# Side-chain edits in a minibinder against a COQ10 START domain protein

The surface covered by this binder on the target, Coenzyme Q-binding protein COQ10 START domain-containing protein, comprised a helical face rich in leucine and glycine, together with neighbouring strands and loops. Nonpolar side chains made up much of the site, accompanied by several basic and acidic residues. All structures and changes in binding described here were computational predictions, not experimental observations.

Target sequence: MPTIRRSALVEQPAAHMFDLVNDVAAYPRRFRWCDRAEILEEGPERLVARLDLGLGSFRTWFMTENALQRPSSIDMQLKDGPFKRLHGRWQFLPLSDAACKVSLELEFEPASRLLGPALALGFQGLADRMVNDFVRVAEQGG

Starting binder, 86 residues: QRKLTYDELQDMAIGALFNLYENMLKWLEEKGWTIPFEEWLNSDDDISTDEYFTEEQIKEFEEANKDKIKEAYDLQDEVEEMKKQQ

In silico complex, binder last:
Amino acid sequence: MPTIRRSALVEQPAAHMFDLVNDVAAYPRRFRWCDRAEILEEGPERLVARLDLGLGSFRTWFMTENALQRPSSIDMQLKDGPFKRLHGRWQFLPLSDAACKVSLELEFEPASRLLGPALALGFQGLADRMVNDFVRVAEQGG
Amino acid sequence: QRKLTYDELQDMAIGALFNLYENMLKWLEEKGWTIPFEEWLNSDDDISTDEYFTEEQIKEFEEANKDKIKEAYDLQDEVEEMKKQQ
């Protein structure tokens, strides 16, 4: 199963970065790639949301079912969209009380290996974009 | 027309790859060249597309999609070039 990984070192506590990533309702105002976010279920160990993505002319939506372990990790299972076998994992590893390593891992299974290279390159770009955007939000006091 | 920012170009390149994926998937479905999803889940993960596609089918797929493949990868190259300037 192809796996895409992106990490960054951030001068923010792990819990802060967890809370930024888990604040799904804020995504449309914070990120160009997110047109809309609708929270369907929200609790300390679980979040379910619909996200509408916009990337250039590409428009899609999907449901995400997230298992939460604050402040350490978010496990994402994406459903009801064009990426039916997409799993993601955010990890927030404390390096000190003021710094952490933020990691995103995406796993996907293309419907055919003929589609794998394009999908892998697309997800690598998306992962890079998302991690960079969260780091920028954190550095700007968000 | 204003100049594109790095972020805007990156979004276009990512979007082009996902548009390519969707178009290629639809093309494969119209040809009947996909394994039903449930069969794939219930098989060993080692089912190779080489067992389902001839070399001639692979060449047909690549030829039919070559312009869209080139367009998407050219945008990706442009993103990488702009990234070096940052």

Each variant was compared with the template, meaning the best design up to that point. Edits were carried forward only where stated.

## Helix 1 and its surroundings

N19->D was predicted to be tolerated. In helix 1, N19 had donated or accepted a hydrogen bond at target S57 and rested against F58, whereas the aspartate only grazed F58. A salt bridge from binder D50 to target R113 also disappeared, suggesting that neither polar interaction was essential.

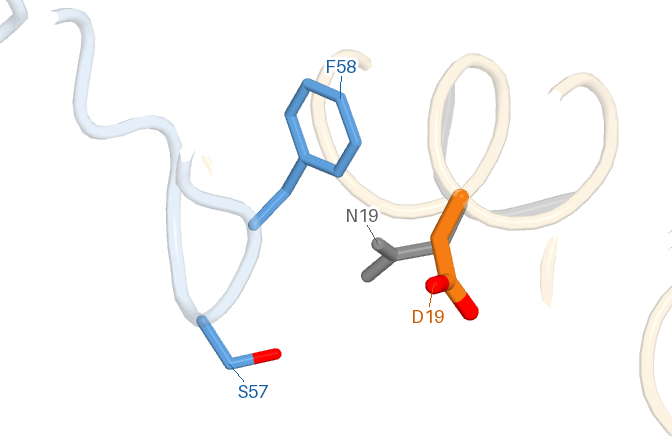
N19->D beside target S57 and F58, with the old side chain in gray, the new one in orange and target residues in blue. Only one of the repeated predictions is pictured each time, with dashes for its possible hydrogen bonds; the text goes by what most predictions agree on, which may be fewer bonds.

The helix 1 edit Y21->F was predicted to be neutral. Phenylalanine kept the tyrosine's contacts with target F83, L115 and L119. In this nonpolar setting, the ring apparently sufficed without its hydroxyl.

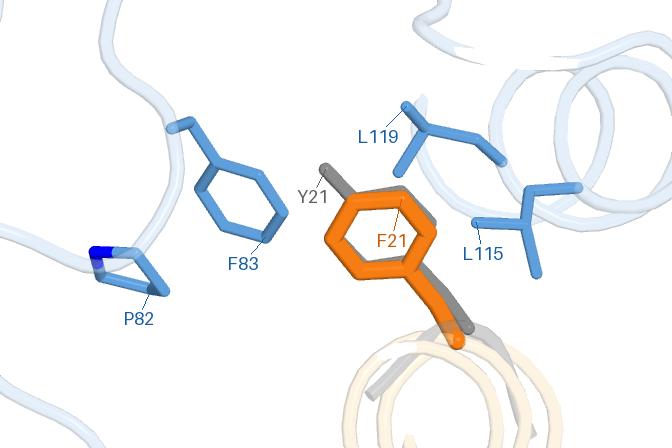
Y21->F among target P82, F83, L115 and L119.

M24->V, further along helix 1, left predicted binding about the same. Methionine had lain against target L115, and the shorter, branched valine met both L114 and L115. Nearby contacts rearranged, with binder Y21 exchanging target F83 for P110 and the S112 backbone, but either hydrophobic residue seemed adequate at position 24.

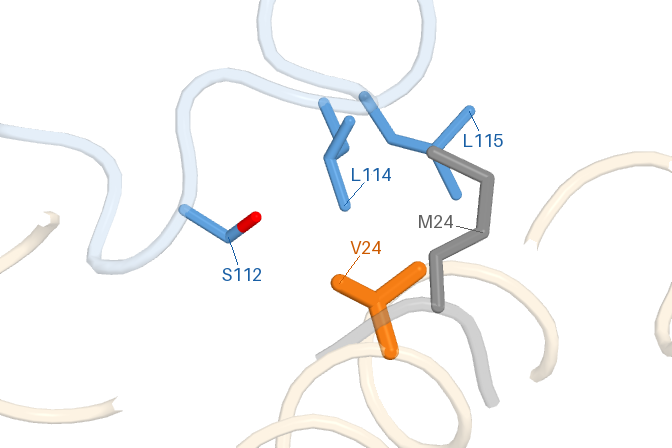
M24->V near target S112, L114 and L115.

The M12->E variant was predicted to bind about as well as the template. This helix 1 methionine had only brushed target G56, and glutamate was similarly marginal beside G56 and S57. Such a peripheral site probably let the new charge remain in water.

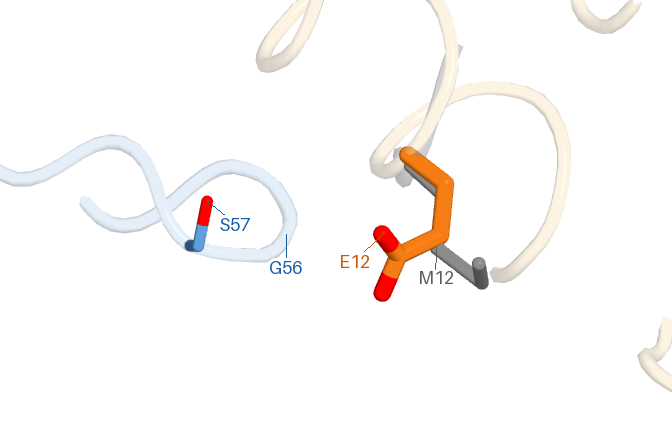
M12->E next to target G56 and S57.

## Helices 2 and 3 and the middle of helix 1

Together, G15->V and W40->I were predicted to be severely damaging. In helix 1, valine pressed against target L55 and F58, which glycine had scarcely reached, and binder F18 lost contact with L55. In helix 2, isoleucine gave up the tryptophan's packing against target E109 and P110 and only skimmed R85. Crowding at position 15 was a plausible cause, although the edits were not separated.

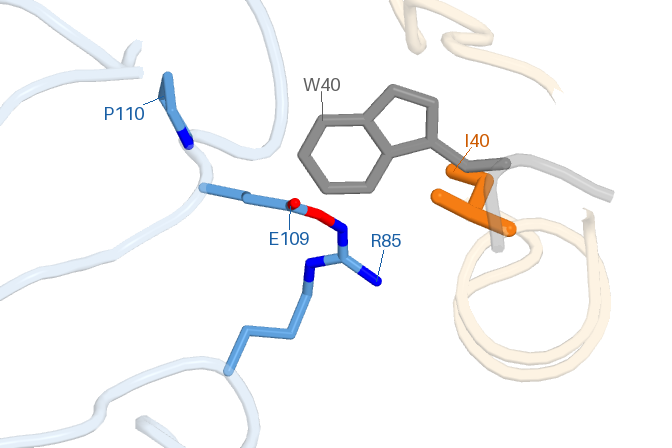
W40->I with target R85, E109 and P110.

In helix 3, F61->V was predicted to be tolerated. The ring had covered target L114 and L115, while valine reached only L114. Binder M24 gained contact with L114 as binder I58 lost it, so coverage of these leucines appeared to be shared and adaptable.

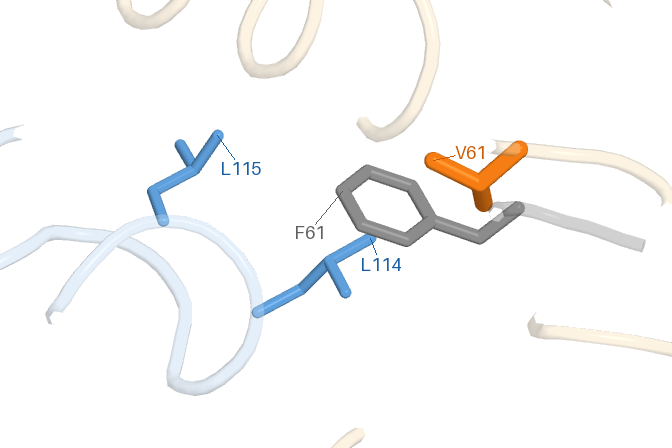
F61->V beside target L114 and L115.

Q76->L, also in helix 3, had a neutral predicted effect. Both side chains lay against target L121. Pairing leucine with leucine was chemically reasonable, but it reached no additional target residue.

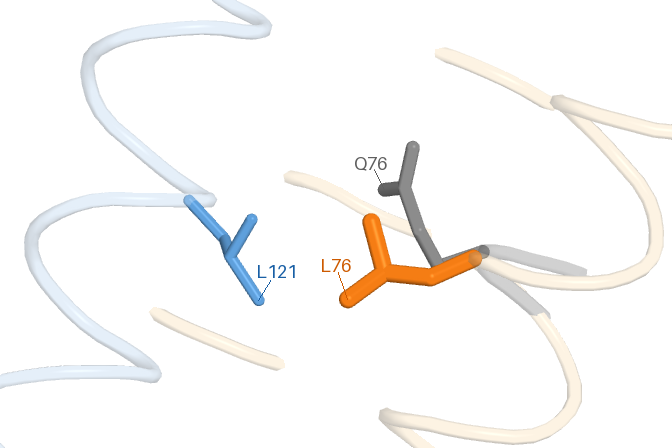
Q76->L next to target L121.

Combining F18->N with N19->Y in helix 1 was predicted to diminish binding greatly. F18 had been surrounded by target L55, F58, F83, L119, G122, F123 and L126, while N19 had engaged S57 and F58. The variant could not be placed reliably, so its contacts were unknown. A small polar amide would poorly replace a ring in that hydrophobic pocket, though the bulky tyrosine might also have interfered.

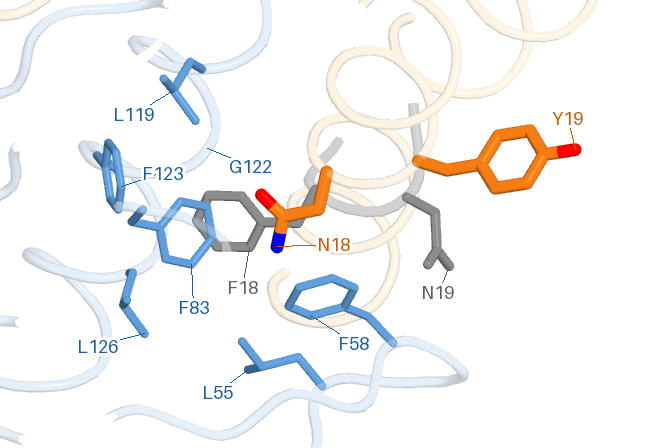
F18->N and N19->Y, overlaid on the template's pose, with target L55, F58, F83, L119, G122, F123 and L126.

W40->D was predicted to be neutral. The helix 2 tryptophan's contacts with target E109 and P110 vanished, and aspartate found no consistent partner. New salt bridges, from binder E38 to target K84 and binder D11 to target R32, may have compensated. Because the ring was dispensable here, G15->V became the likelier source of the earlier damage, although isoleucine at position 40 was never tested alone.

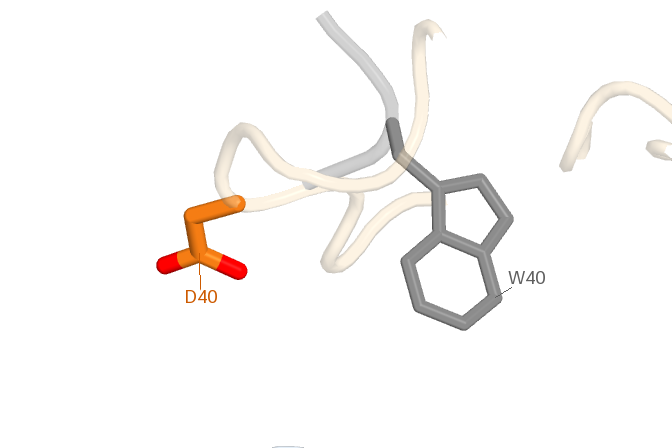
W40->D, with the previous binder superposed on the variant's pose and no target residue near enough to show.

## The target's loops and charged border

The variant carrying E22->F and S48->P was predicted to bind much better and became the template. In helix 1, glutamate had made only glancing contact with target F58 and P82, whereas phenylalanine settled against F58, P82 and F83. Replacing a charge with a ring plausibly suited this aromatic patch. In the binder loop, serine had grazed target R113, and proline lay just as lightly along E109 to S112. Binder L25 also gained packing against target A111, and binder S43 a hydrogen bond to target K84. The contacts pointed toward F22, but proline might have helped by stiffening the loop.

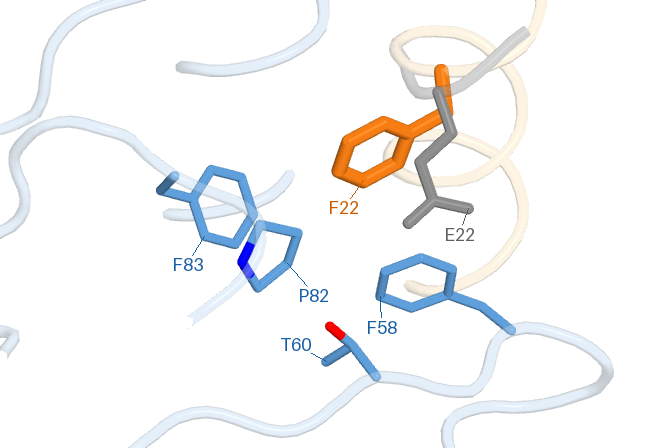
E22->F among target F58, T60, P82 and F83.

On this template, the loop edit D45->S was predicted to be tolerated. Both residues formed a backbone hydrogen bond with target K84, an interaction that apparently did not require the carboxylate.

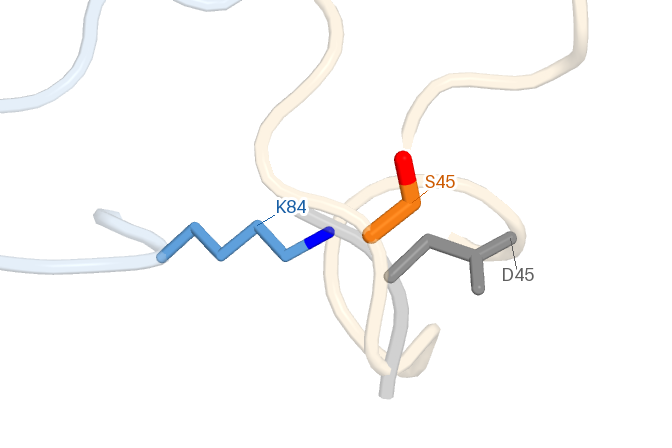
D45->S beside target K84.

D11->Y with Y21->M, both in helix 1, was predicted to be strongly deleterious. D11 had formed a salt bridge with target R129 and touched L55. Binder Y21 had contacted target P110, L115 and L119 and hydrogen-bonded to the A111 backbone. No dependable arrangement emerged for the variant. Loss of the charge pair, added bulk at position 11 or loss of the ring at 21 could each have contributed.

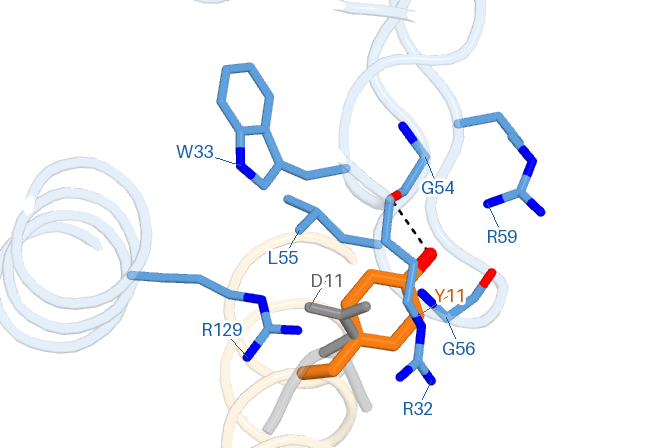
D11->Y with its target surroundings, including R32, W33, L55 and R129.

Predicted binding was essentially unchanged by D50->L. The loop aspartate had packed against target R113 and formed a salt bridge with it, while leucine hardly reached it. Exposed ion pairs often contribute little because water competes for both charges, which may have applied here.

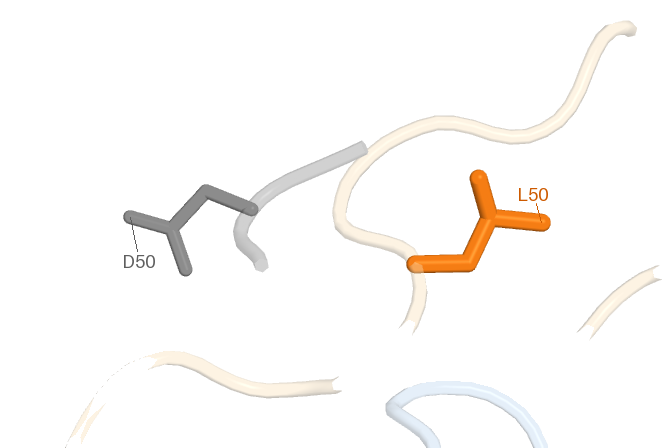
D50->L, with the previous binder aligned to the variant's pose and no target residue within drawing range.

The pair D45->W and F61->I was predicted to bind far worse. In place of the aspartate's backbone hydrogen bond with target K84, the loop tryptophan spread across R85, L86, F108 and E109. In helix 3, isoleucine retained target L114 but lost L115. Binder L28 and F37 also lost contact with target L115 and P82, respectively. Since valine had been tolerated at position 61 on the earlier template, disturbance by the tryptophan seemed likelier, but remained unproven.

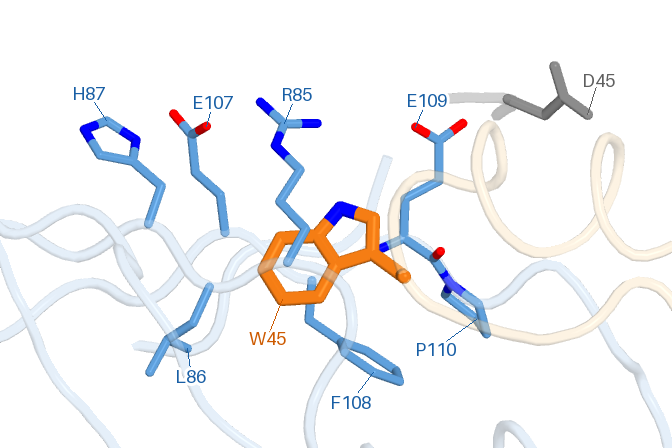
D45->W near target R85, L86, F108 and E109, with the previous binder superposed on the variant's pose.

L25->I and W40->Y were jointly predicted to be neutral. In helix 1, isoleucine preserved the leucine's contacts with target A111 and L115. In helix 2, tryptophan had lain against target K84, E109, P110 and A111; tyrosine kept the K84 and A111 packing and hydrogen-bonded to E109. Both conservative replacements appeared to do much the same work as the originals.

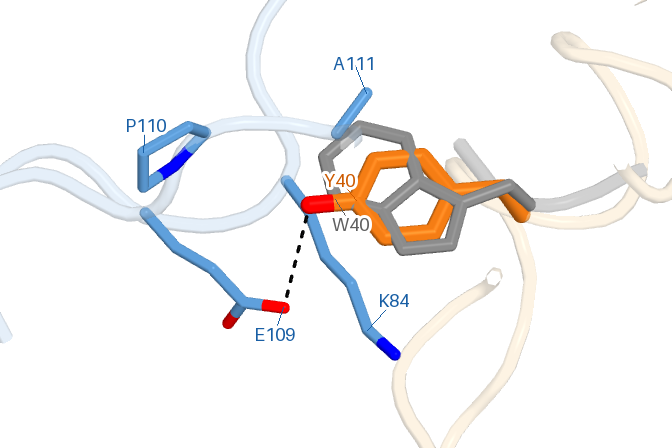
W40->Y with target K84, E109, P110 and A111.

## The target's helical face and adjoining loop

D11->N combined with F18->Y was predicted to be highly damaging. In the template, these helix 1 positions supplied the salt bridge to target R129 and the ring enclosed by target F58, F83, L119, G122, F123 and L126. The variant's placement was too uncertain to assign contacts. Although both edits roughly preserved shape, one removed a charge and the other risked burying a hydroxyl among nonpolar groups. Either could have been responsible.

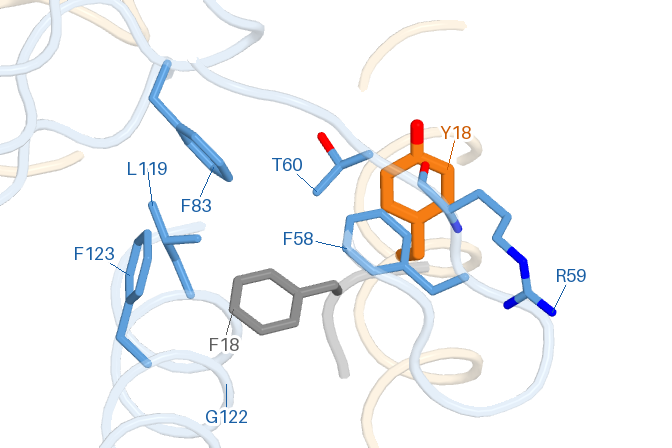
F18->Y, overlaid on the template's pose, amid target residues including F58, F83, L119 and F123.

L17->I together with P48->R was predicted to be tolerated. In helix 1, isoleucine kept the leucine's contacts with target L121 and G122 and added A118. The loop arginine had no lasting partner, where proline had lightly skirted target E109 to A111 and S112. Proline thus seemed replaceable, indirectly supporting F22 as the main source of the earlier gain.

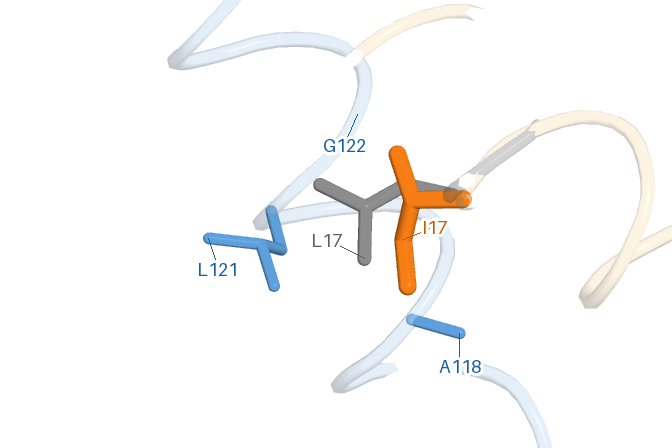
L17->I beside target A118, L121 and G122.

T49->L was predicted to boost binding and was carried forward. The loop threonine had lacked a stable target contact, whereas the leucine's backbone hydrogen-bonded to that of target A111. Binder D46 gained a salt bridge with target K84 and packing against E109, and binder L17 reached target A118, although binder Y21, L28 and F37 lost some packing. Because the new bond at position 49 involved only main-chain atoms, leucine probably acted by changing how the loop sat.

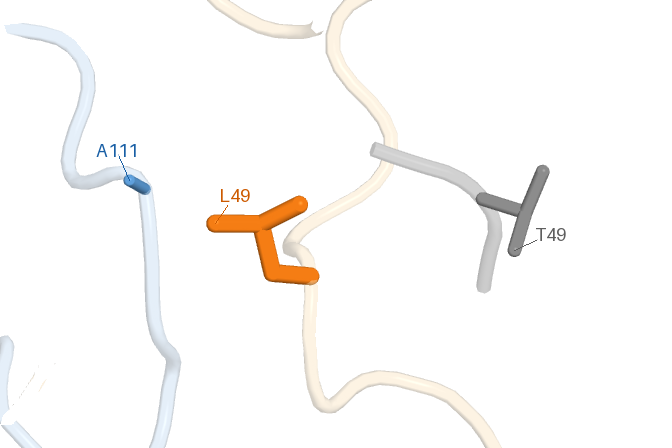
T49->L beside target A111, with the previous binder aligned to the variant's pose.

## The interface as a whole

The best design carried E22->F, S48->P and T49->L and was predicted to bind far better than the starting binder.

Final sequence: QRKLTYDELQDMAIGALFNLYFNMLKWLEEKGWTIPFEEWLNSDDDIPLDEYFTEEQIKEFEEANKDKIKEAYDLQDEVEEMKKQQ

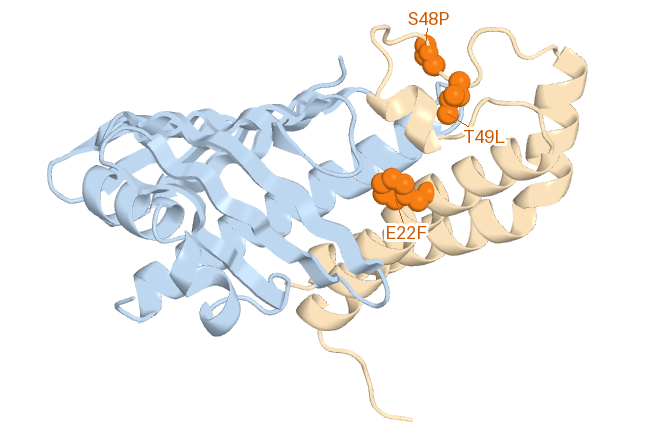
The final complex, with the target in pale blue, the binder in pale orange and side chains that differ from the start as orange spheres.

The predictions favored a hydrophobic face on binder helix 1, with F18 in the pocket around target F58, F83 and F123, and F22 on the adjoining patch at P82. Binder I14, L17, Y21, M24 and L25 extended this face, and conservative replacements were tolerated at 17, 21, 24 and 25. Acidic binder D7 and D11 complemented the target's arginines, particularly R129. Along the target loops, the favored arrangement had leucine at binder position 49, backbone hydrogen bonds with target A111 and K84, and binder D46 paired with that lysine. Binder positions 12, 19, 40, 45, 50, 61 and 76 each accepted a single edit without predicted gain.

The predictions argued against polar groups at binder position 18, loss of the acid at 11, and added bulk at 15 or 45, although each warning came from paired edits. Overall, they favored rings on the target's aromatic patch, acids beside its arginines and a closely seated binder loop, without enlarging side chains merely to add contact.